Interviewer: The site we're discussing is awkward. Acidic side chains on helices sit close to arginines, with greasy patches and a loop between them. A binder has to answer each charge with its opposite, cover the greasy parts, and still fit closely against the loop. The target is a CGNR zinc finger domain-containing protein from Acidipropionibacterium, and the binder is a 68-residue minibinder.

Target sequence: MEFENVSGNLALDLLATLWWRRDRPRDLLAGPADVESWASSVGVRLTDAMSVDDLEDVVALRELIYRECARRLAGQIPALAPIADRHSEIASLLEIARNPPTWPQLDTAGRLHQSGPATALQSLVARSALELLDGPDAARIRECGSPRCTRLFIDRSRGKRVWCGMSTCGNREKAARWRARHPASTRA

Starting binder sequence: MSPIKRVLKIFRKRVKDEKIRAQMRARLYSALDYGDPPLEEALKRFKEKGITDEELEEIRKAIEEAWR

Here is the predicted structure of the unmutated complex.
Amino acid sequence: MEFENVSGNLALDLLATLWWRRDRPRDLLAGPADVESWASSVGVRLTDAMSVDDLEDVVALRELIYRECARRLAGQIPALAPIADRHSEIASLLEIARNPPTWPQLDTAGRLHQSGPATALQSLVARSALELLDGPDAARIRECGSPRCTRLFIDRSRGKRVWCGMSTCGNREKAARWRARHPASTRA
Amino acid sequence: MSPIKRVLKIFRKRVKDEKIRAQMRARLYSALDYGDPPLEEALKRFKEKGITDEELEEIRKAIEEAWR
Repeated sequence: MEFENVSGNLALDLLATLWWRRDRPRDLLAGPADVESWASSVGVRLTDAMSVDDLEDVVALRELIYRECARRLAGQIPALAPIADRHSEIASLLEIARNPPTWPQLDTAGRLHQSGPATALQSLVARSALELLDGPDAARIRECGSPRCTRLFIDRSRGKRVWCGMSTCGNREKAARWRARHPASTRA
Repeated sequence: MSPIKRVLKIFRKRVKDEKIRAQMRARLYSALDYGDPPLEEALKRFKEKGITDEELEEIRKAIEEAWR
């Protein structure tokens, strides 16, 4: 299972583990091993084995963050209108963030990574969400422009970034736009 | 405990296959956040996976709390 951690923020990268939220969704976090793999992909080494309870906590945190982001985007994205009247999730994020976060550590290759138990991972993610939502990048959160994709990312390009990433949605959409401009060229 | 976490625990009690639980969870979120599929259609699918009528009512209550 491949994680595309291209959103520009750790919390938004966690949100991207549930694909296609509005159309036959796929949750990449099926079991504890999937959370361990995602954590590794974002530079976090878990110090303890992930339990099913830990999985459920991470998934709950992911959806709590998603609802808060989606509530704020509801005025811009018609599909999010049902979420518009949700209460704020900030108090819940603050409670999770009170736990000690991960700590830096060197691996055998001399590269820095984050280390800690599952509660520290959750705190790190919640802190990333709070910092995003309390800072200037909150106004730069966008949903991917690809029709089925629901990934959120930070657009620091003043509106120029349309897709969550070039390796999947960006290249696919550019190819589709080229074919639409050149319909005769695709028949050969 | 968050209302969503309570729903996940009901899924874990009745459905042991983690990939099937992940599918159930993903459909629940779509119904909750967007109303598509309609929530009652998602609950009907959960019943097909072994969720009891009593547990479906607990899920409905948890969802109502999540929207409060």

Interviewer: What kind of evidence do we have?

Designer: Only computation. Both the complexes and the effects of each substitution are predicted, judged at the interface between the two proteins, and nothing here is measured. The starting design is our first reference, and a substitution is carried forward only if it replaces the reference.

Interviewer: Then take the first trial, A66Y. What does A66 do?

Designer: It sits on the binder's helix 4, near the end of the chain, where its backbone hydrogen-bonds to the target's R86. With tyrosine there, predicted affinity is about the same, so the reference stays. Y66 reaches the target's R67 instead, packing on it and hydrogen-bonding to it, while the backbone of the binder's L32 picks up a bond to R86. The likely reading is that new polar contacts simply replace the old one.

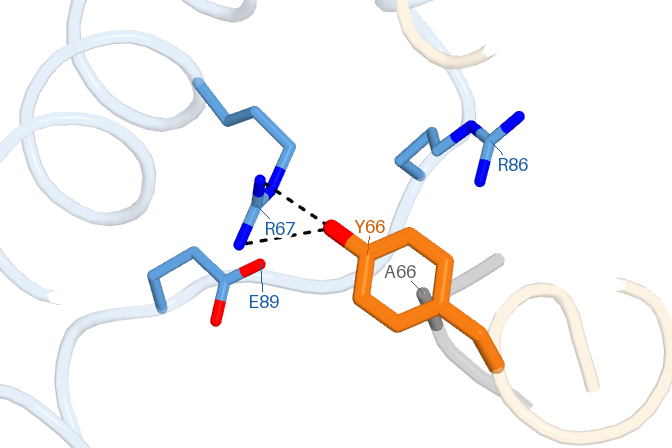
Close-up of A66Y with the old side chain in gray, the new one in orange, and target residues R67, R86 and E89 in blue. These views use one predicted model apiece and draw its polar contacts as dashes; the discussion ignores those that don't recur across predictions.

Interviewer: Next, A22Q, on helix 2.

Designer: A22 is a small residue resting on the target's A30, in the loop. Glutamine is predicted to impair binding severely, and the reference is kept. That is instructive, because Q22 gains contacts: it hydrogen-bonds to the backbone of the target's D27 and touches both D27 and A30. Meanwhile the binder's R25 loses its packing on the target's V59. Perhaps the longer side chain is too large for this close contact.

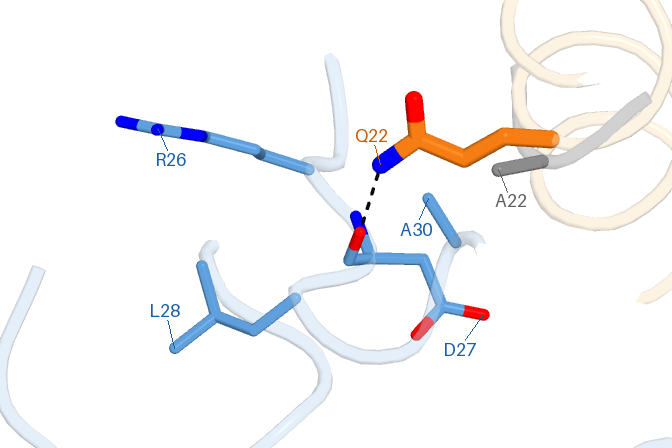
Close-up of A22Q with target residues R26, D27, L28 and A30.

Interviewer: The following trial pairs A66Q with R68Y.

Designer: Both are at the tail end. The backbone of A66 bonds to the target's R86, and that of R68 to the target's H87. The pair leaves predicted binding essentially unchanged, so neither is adopted. Q66 only grazes R67, H87 and E89, and Y68 finds no lasting partner, though L32's backbone again bonds to R86. This end of the binder seems to contribute little that can't be replaced.

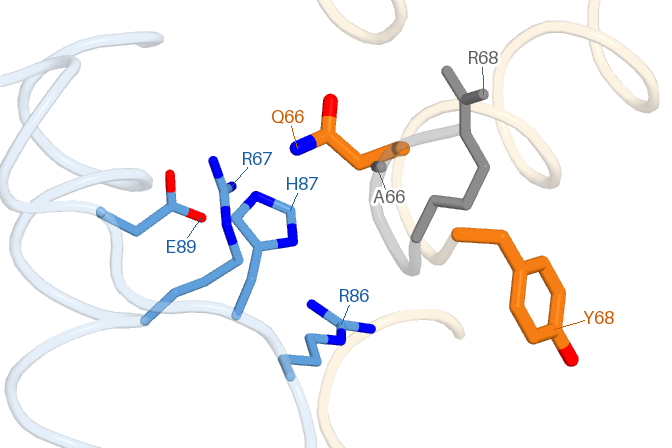
Close-up of A66Q and R68Y with target residues R67, R86, H87 and E89.

Interviewer: And K9E together with R25Q?

Designer: K9, on helix 1, forms salt bridges with the target's D53 and E56. R25, on helix 2, does several jobs: a salt bridge with D27, a hydrogen bond to the backbone of L29, and packing on V59. Predicted affinity decreases sharply with the pair, and the reference stands. E9 scarcely meets E56, and Q25 just brushes D27 and V59. Both substitutions remove a positive charge that faces acids, which probably hurts, but the trial can't divide the blame.

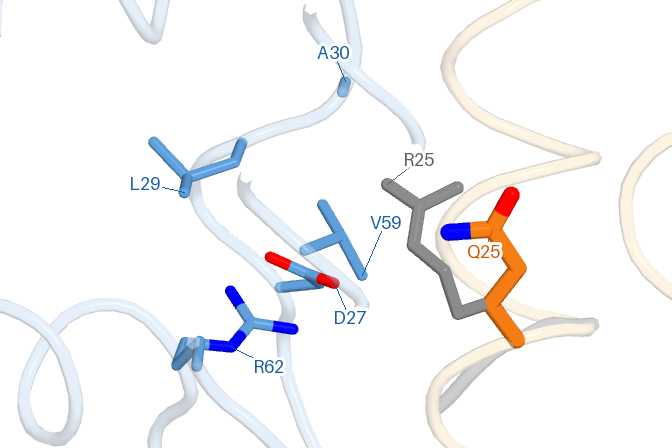
Close-up of R25Q with target residues D27, L29, A30, V59 and R62.

Interviewer: Now A26M with Y29A, both on helix 2.

Designer: A26 packs on the target's P25, while Y29 covers L18, V59 and E63. Together the two substitutions are predicted to impair binding, though less drastically than the last pair, and they are dropped. M26 spreads over L18, P25, R26 and D27, but A29 hardly reaches E63, and the binder's Y34 loses Y66. Losing the broad aromatic surface of Y29 may cost more than methionine returns, although the two effects aren't separated.

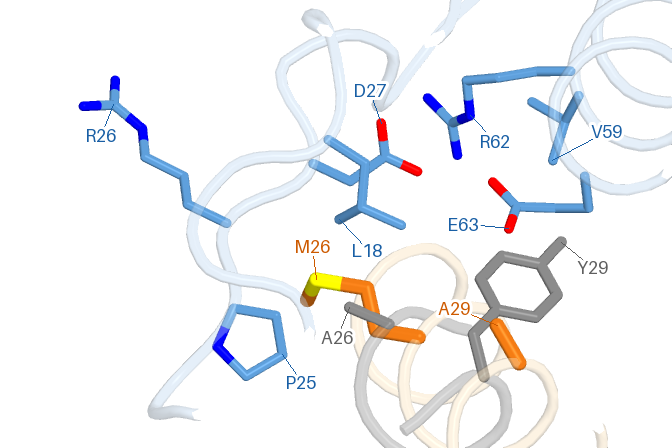
Close-up of A26M and Y29A with target residues L18, P25, R26, D27, V59, R62 and E63.

Interviewer: R25 comes up again, as R25Y with R68K.

Designer: Here R25 still holds D27, L29 and V59, and R68 still offers its backbone to H87. The predicted loss of binding is large, so the reference doesn't change. Neither Y25 nor K68 keeps a steady contact with the target. An aromatic ring can't supply the positive charge that D27 was paired with, which is a plausible cause, though R68K came along too.

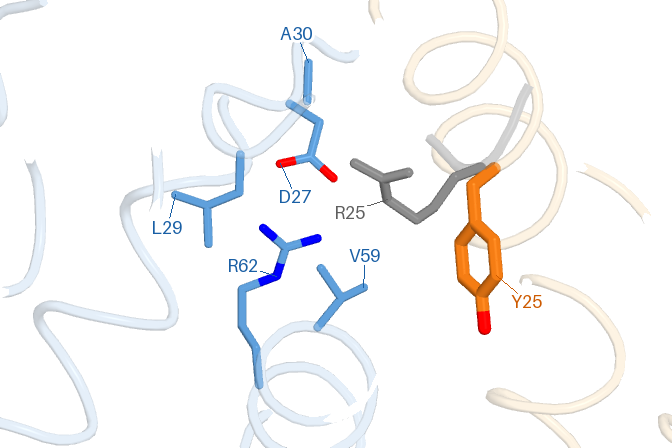
Close-up of R25Y with target residues D27, L29, A30, V59 and R62.

Interviewer: What about S2T with A22E?

Designer: S2 lies in a loop and has no steady contact, and A22 is still the small residue on the target's A30. Again the prediction is much weaker binding, and the pair is rejected. T2 touches nothing lasting. E22 hydrogen-bonds to D27's backbone and packs on D27 and A30, yet R25 again loses V59. That matches glutamine at this position, so size looks like a shared problem, with or without a charge.

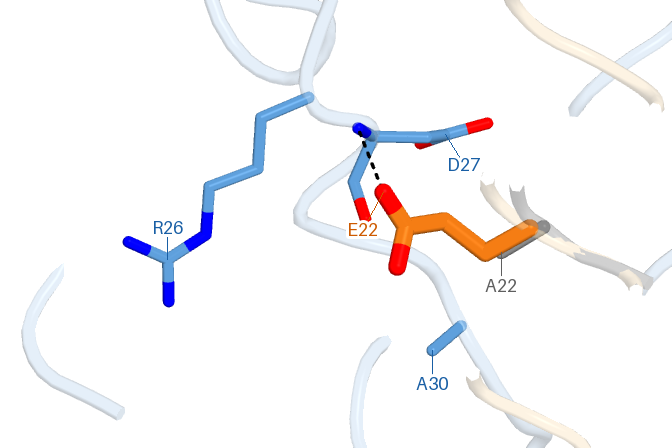
Close-up of A22E with target residues R26, D27 and A30.

Interviewer: R25K, on its own, would keep the positive charge.

Designer: Yes, and what is at stake is the same set of contacts with D27, L29 and V59. Even so, predicted affinity falls a long way, and R25 stays. K25 merely skims the target's L55. Charge alone evidently doesn't suffice in the model; arginine's larger, multiply bonding head group probably matters.

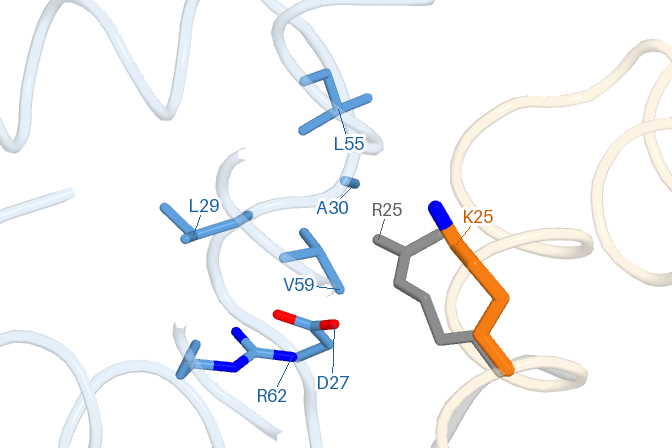
Close-up of R25K with target residues D27, L29, A30, L55, V59 and R62.

Interviewer: K19A, then.

Designer: K19, on helix 2, only grazes the target's A30. Removing its long side chain makes no real difference to predicted binding, and the reference is retained. A19 has no steady contact. Nearby, the binder's E18 loses A30, while D33 gains R67 and Y34 gains I83. A side chain that did so little had little to lose.

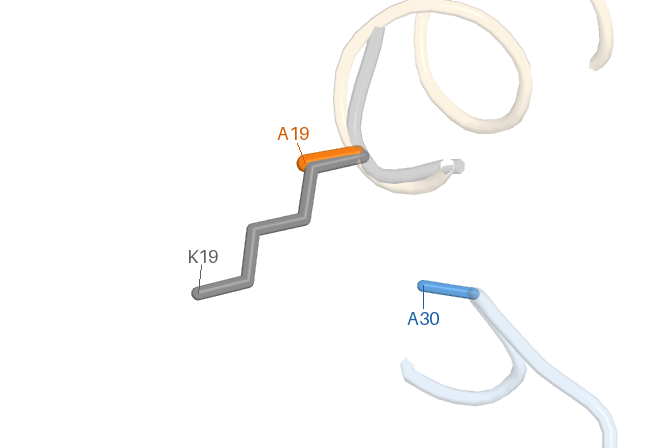
Close-up of K19A with target residue A30.

Interviewer: Next, E18I and R25D.

Designer: E18 packs on the target's A30 but sits near D34, a like charge. R25 has its usual three partners. The combination is predicted to impair binding badly, so it goes no further. The model doesn't settle on a trustworthy arrangement, so there are no new contacts to interpret. An acid at position 25 would face D27 with the same charge, a likely problem, but E18I may contribute.

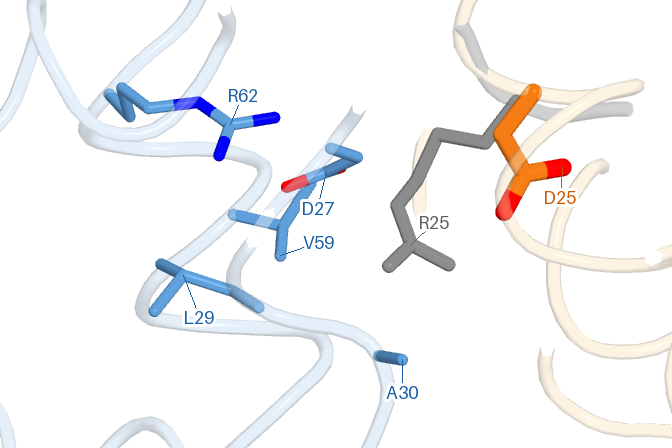
Close-up of R25D with target residues D27, L29, A30, V59 and R62.

Interviewer: And R25E with Y34G?

Designer: Besides R25's contacts, this touches Y34, which packs on the target's R21, R22, Y66 and L80 and hydrogen-bonds to Y66. Predicted affinity drops heavily, and both substitutions are discarded. Once more the predicted complex is too uncertain to read contact by contact. Reversed charge at 25 and a missing side chain at 34 are both reasonable suspects.

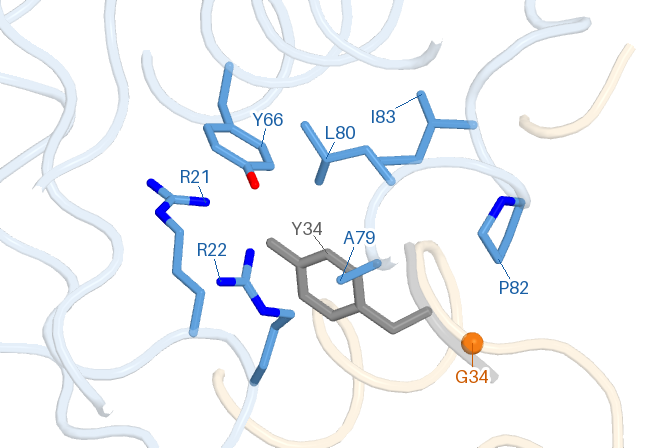
Close-up of Y34G, laid onto the earlier design's pose, with target residues R21, R22, Y66, A79, L80, P82 and I83.

Interviewer: The next trial joins R12Y and D33N.

Designer: R12, on helix 1, packs on the target's V52 and makes salt bridges with D53 and E56. D33, on helix 2, packs on I83 but lies near E63, another acid. This pair is predicted to improve binding, and it becomes the new reference. Y12 packs on V52 and E56 and hydrogen-bonds to E56. N33 hydrogen-bonds to E63 and R67, and R25 adds a salt bridge with E56. Removing D33's charge beside E63 probably helps, but the share due to each substitution is unknown.

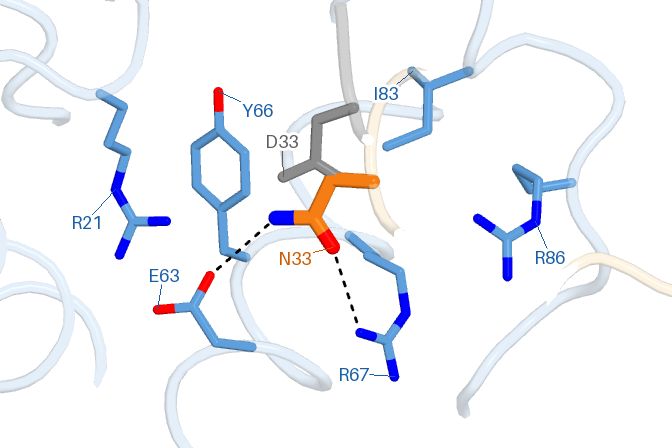
Close-up of D33N with target residues R21, E63, Y66, R67, I83 and R86.

Interviewer: On that new reference, R25I.

Designer: R25 now bridges both D27 and E56, bonds to L29's backbone and packs on V59, despite lying near the like-charged R62. Isoleucine is predicted to impair binding, and R25 remains. I25 holds no steady contact, and the whole pose shifts: L8 gains V59, but Y12 loses its bond to E56. A greasy side chain can't pair with those acids, which likely explains the loss.

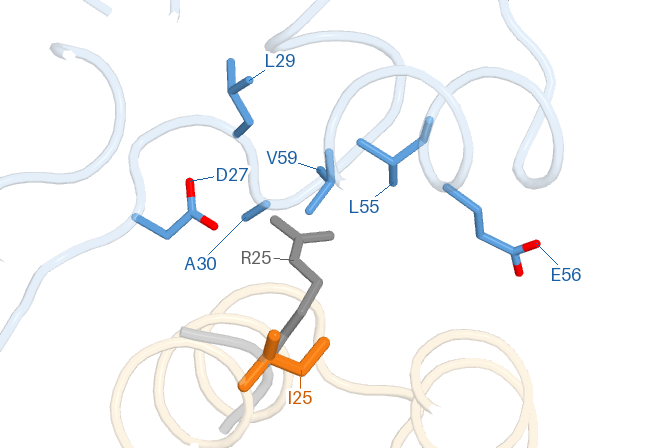
Close-up of R25I with target residues D27, L29, A30, L55, E56 and V59.

Interviewer: K5L with Y34Q?

Designer: K5, on helix 1, makes a salt bridge with the target's D57, and Y34 packs on R22, Y66 and L80 while bonding to Y66. Surprisingly, predicted affinity barely moves, and the reference is left alone. L5 touches nothing steadily, Q34 keeps only R22, and N33 loses R67. The contacts don't explain why so much loss costs so little.

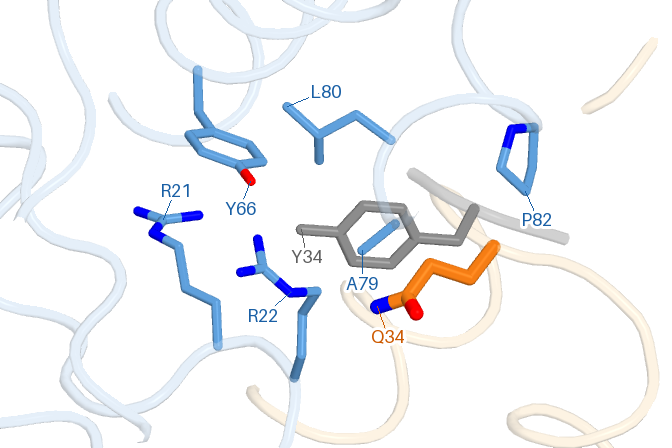
Close-up of Y34Q with target residues R21, R22, Y66, A79, L80 and P82.

Interviewer: S30H, on helix 2?

Designer: In this reference S30 scarcely reaches the target's R21. Histidine brings a predicted gain in affinity, so S30H is carried forward and the reference changes. H30 packs on R22, although L32's backbone loses R86 and Y34 loses Y66. A larger, aromatic side chain probably offers R22 a surface that serine lacks.

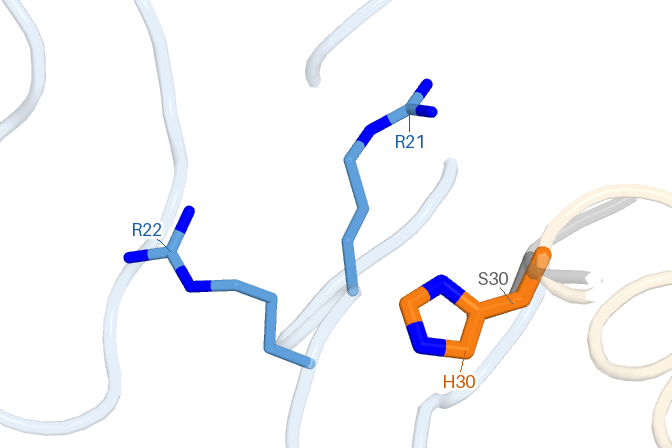
Close-up of S30H with target residues R21 and R22.

Interviewer: And L8E, on helix 1?

Designer: L8 packs on the target's E56. Glutamate there is predicted to weaken binding greatly, and L8 is kept. E8 still lies against E56, now with a like charge. Y12 loses its hydrogen bond to E56, and R25 its salt bridge. Repulsion between the acids is the simplest explanation.

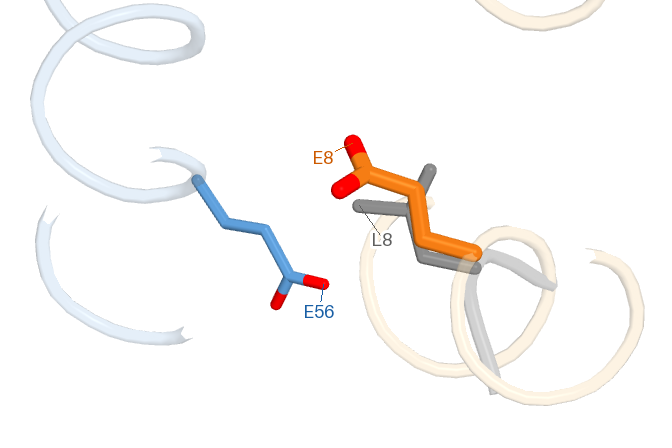
Close-up of L8E with target residue E56.

Interviewer: That was the last trial. Which design is best?

Designer: The one carrying R12Y, D33N and S30H, which is predicted to bind better than the start.

Final binder sequence: MSPIKRVLKIFYKRVKDEKIRAQMRARLYHALNYGDPPLEEALKRFKEKGITDEELEEIRKAIEEAWR

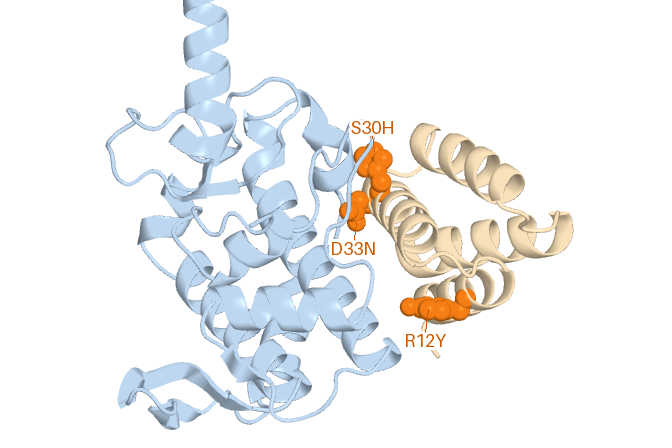
The whole final complex, with the target in pale blue, the binder in pale orange, and the side chains that differ from the start as orange spheres.

Interviewer: So what does this target want from a binder?

Designer: Above all, the predictions favor arginine at position 25, facing D27, E56, L29 and V59. All six replacements fared worse, and lysine and isoleucine did so alone. Position 22 favors something as small as alanine against A30; extra hydrogen bonds didn't rescue glutamine or glutamate.

Along helix 1, keep L8 uncharged beside E56, and avoid adding acids near D53, E56 and D57. Y12 and N33 are favored as a pair, their separate merits untested. Histidine at 30 suits R22. An aromatic residue at 29 looks useful, though it was only tested alongside A26M.

Elsewhere there is more freedom: position 19 tolerates alanine, and 66 tolerates tyrosine. Y34 is less clear, since glutamine there passed in company with K5L. The broader lesson is to value the contacts a substitution disturbs as much as those it adds. Whether any of these designs truly binds remains to be measured.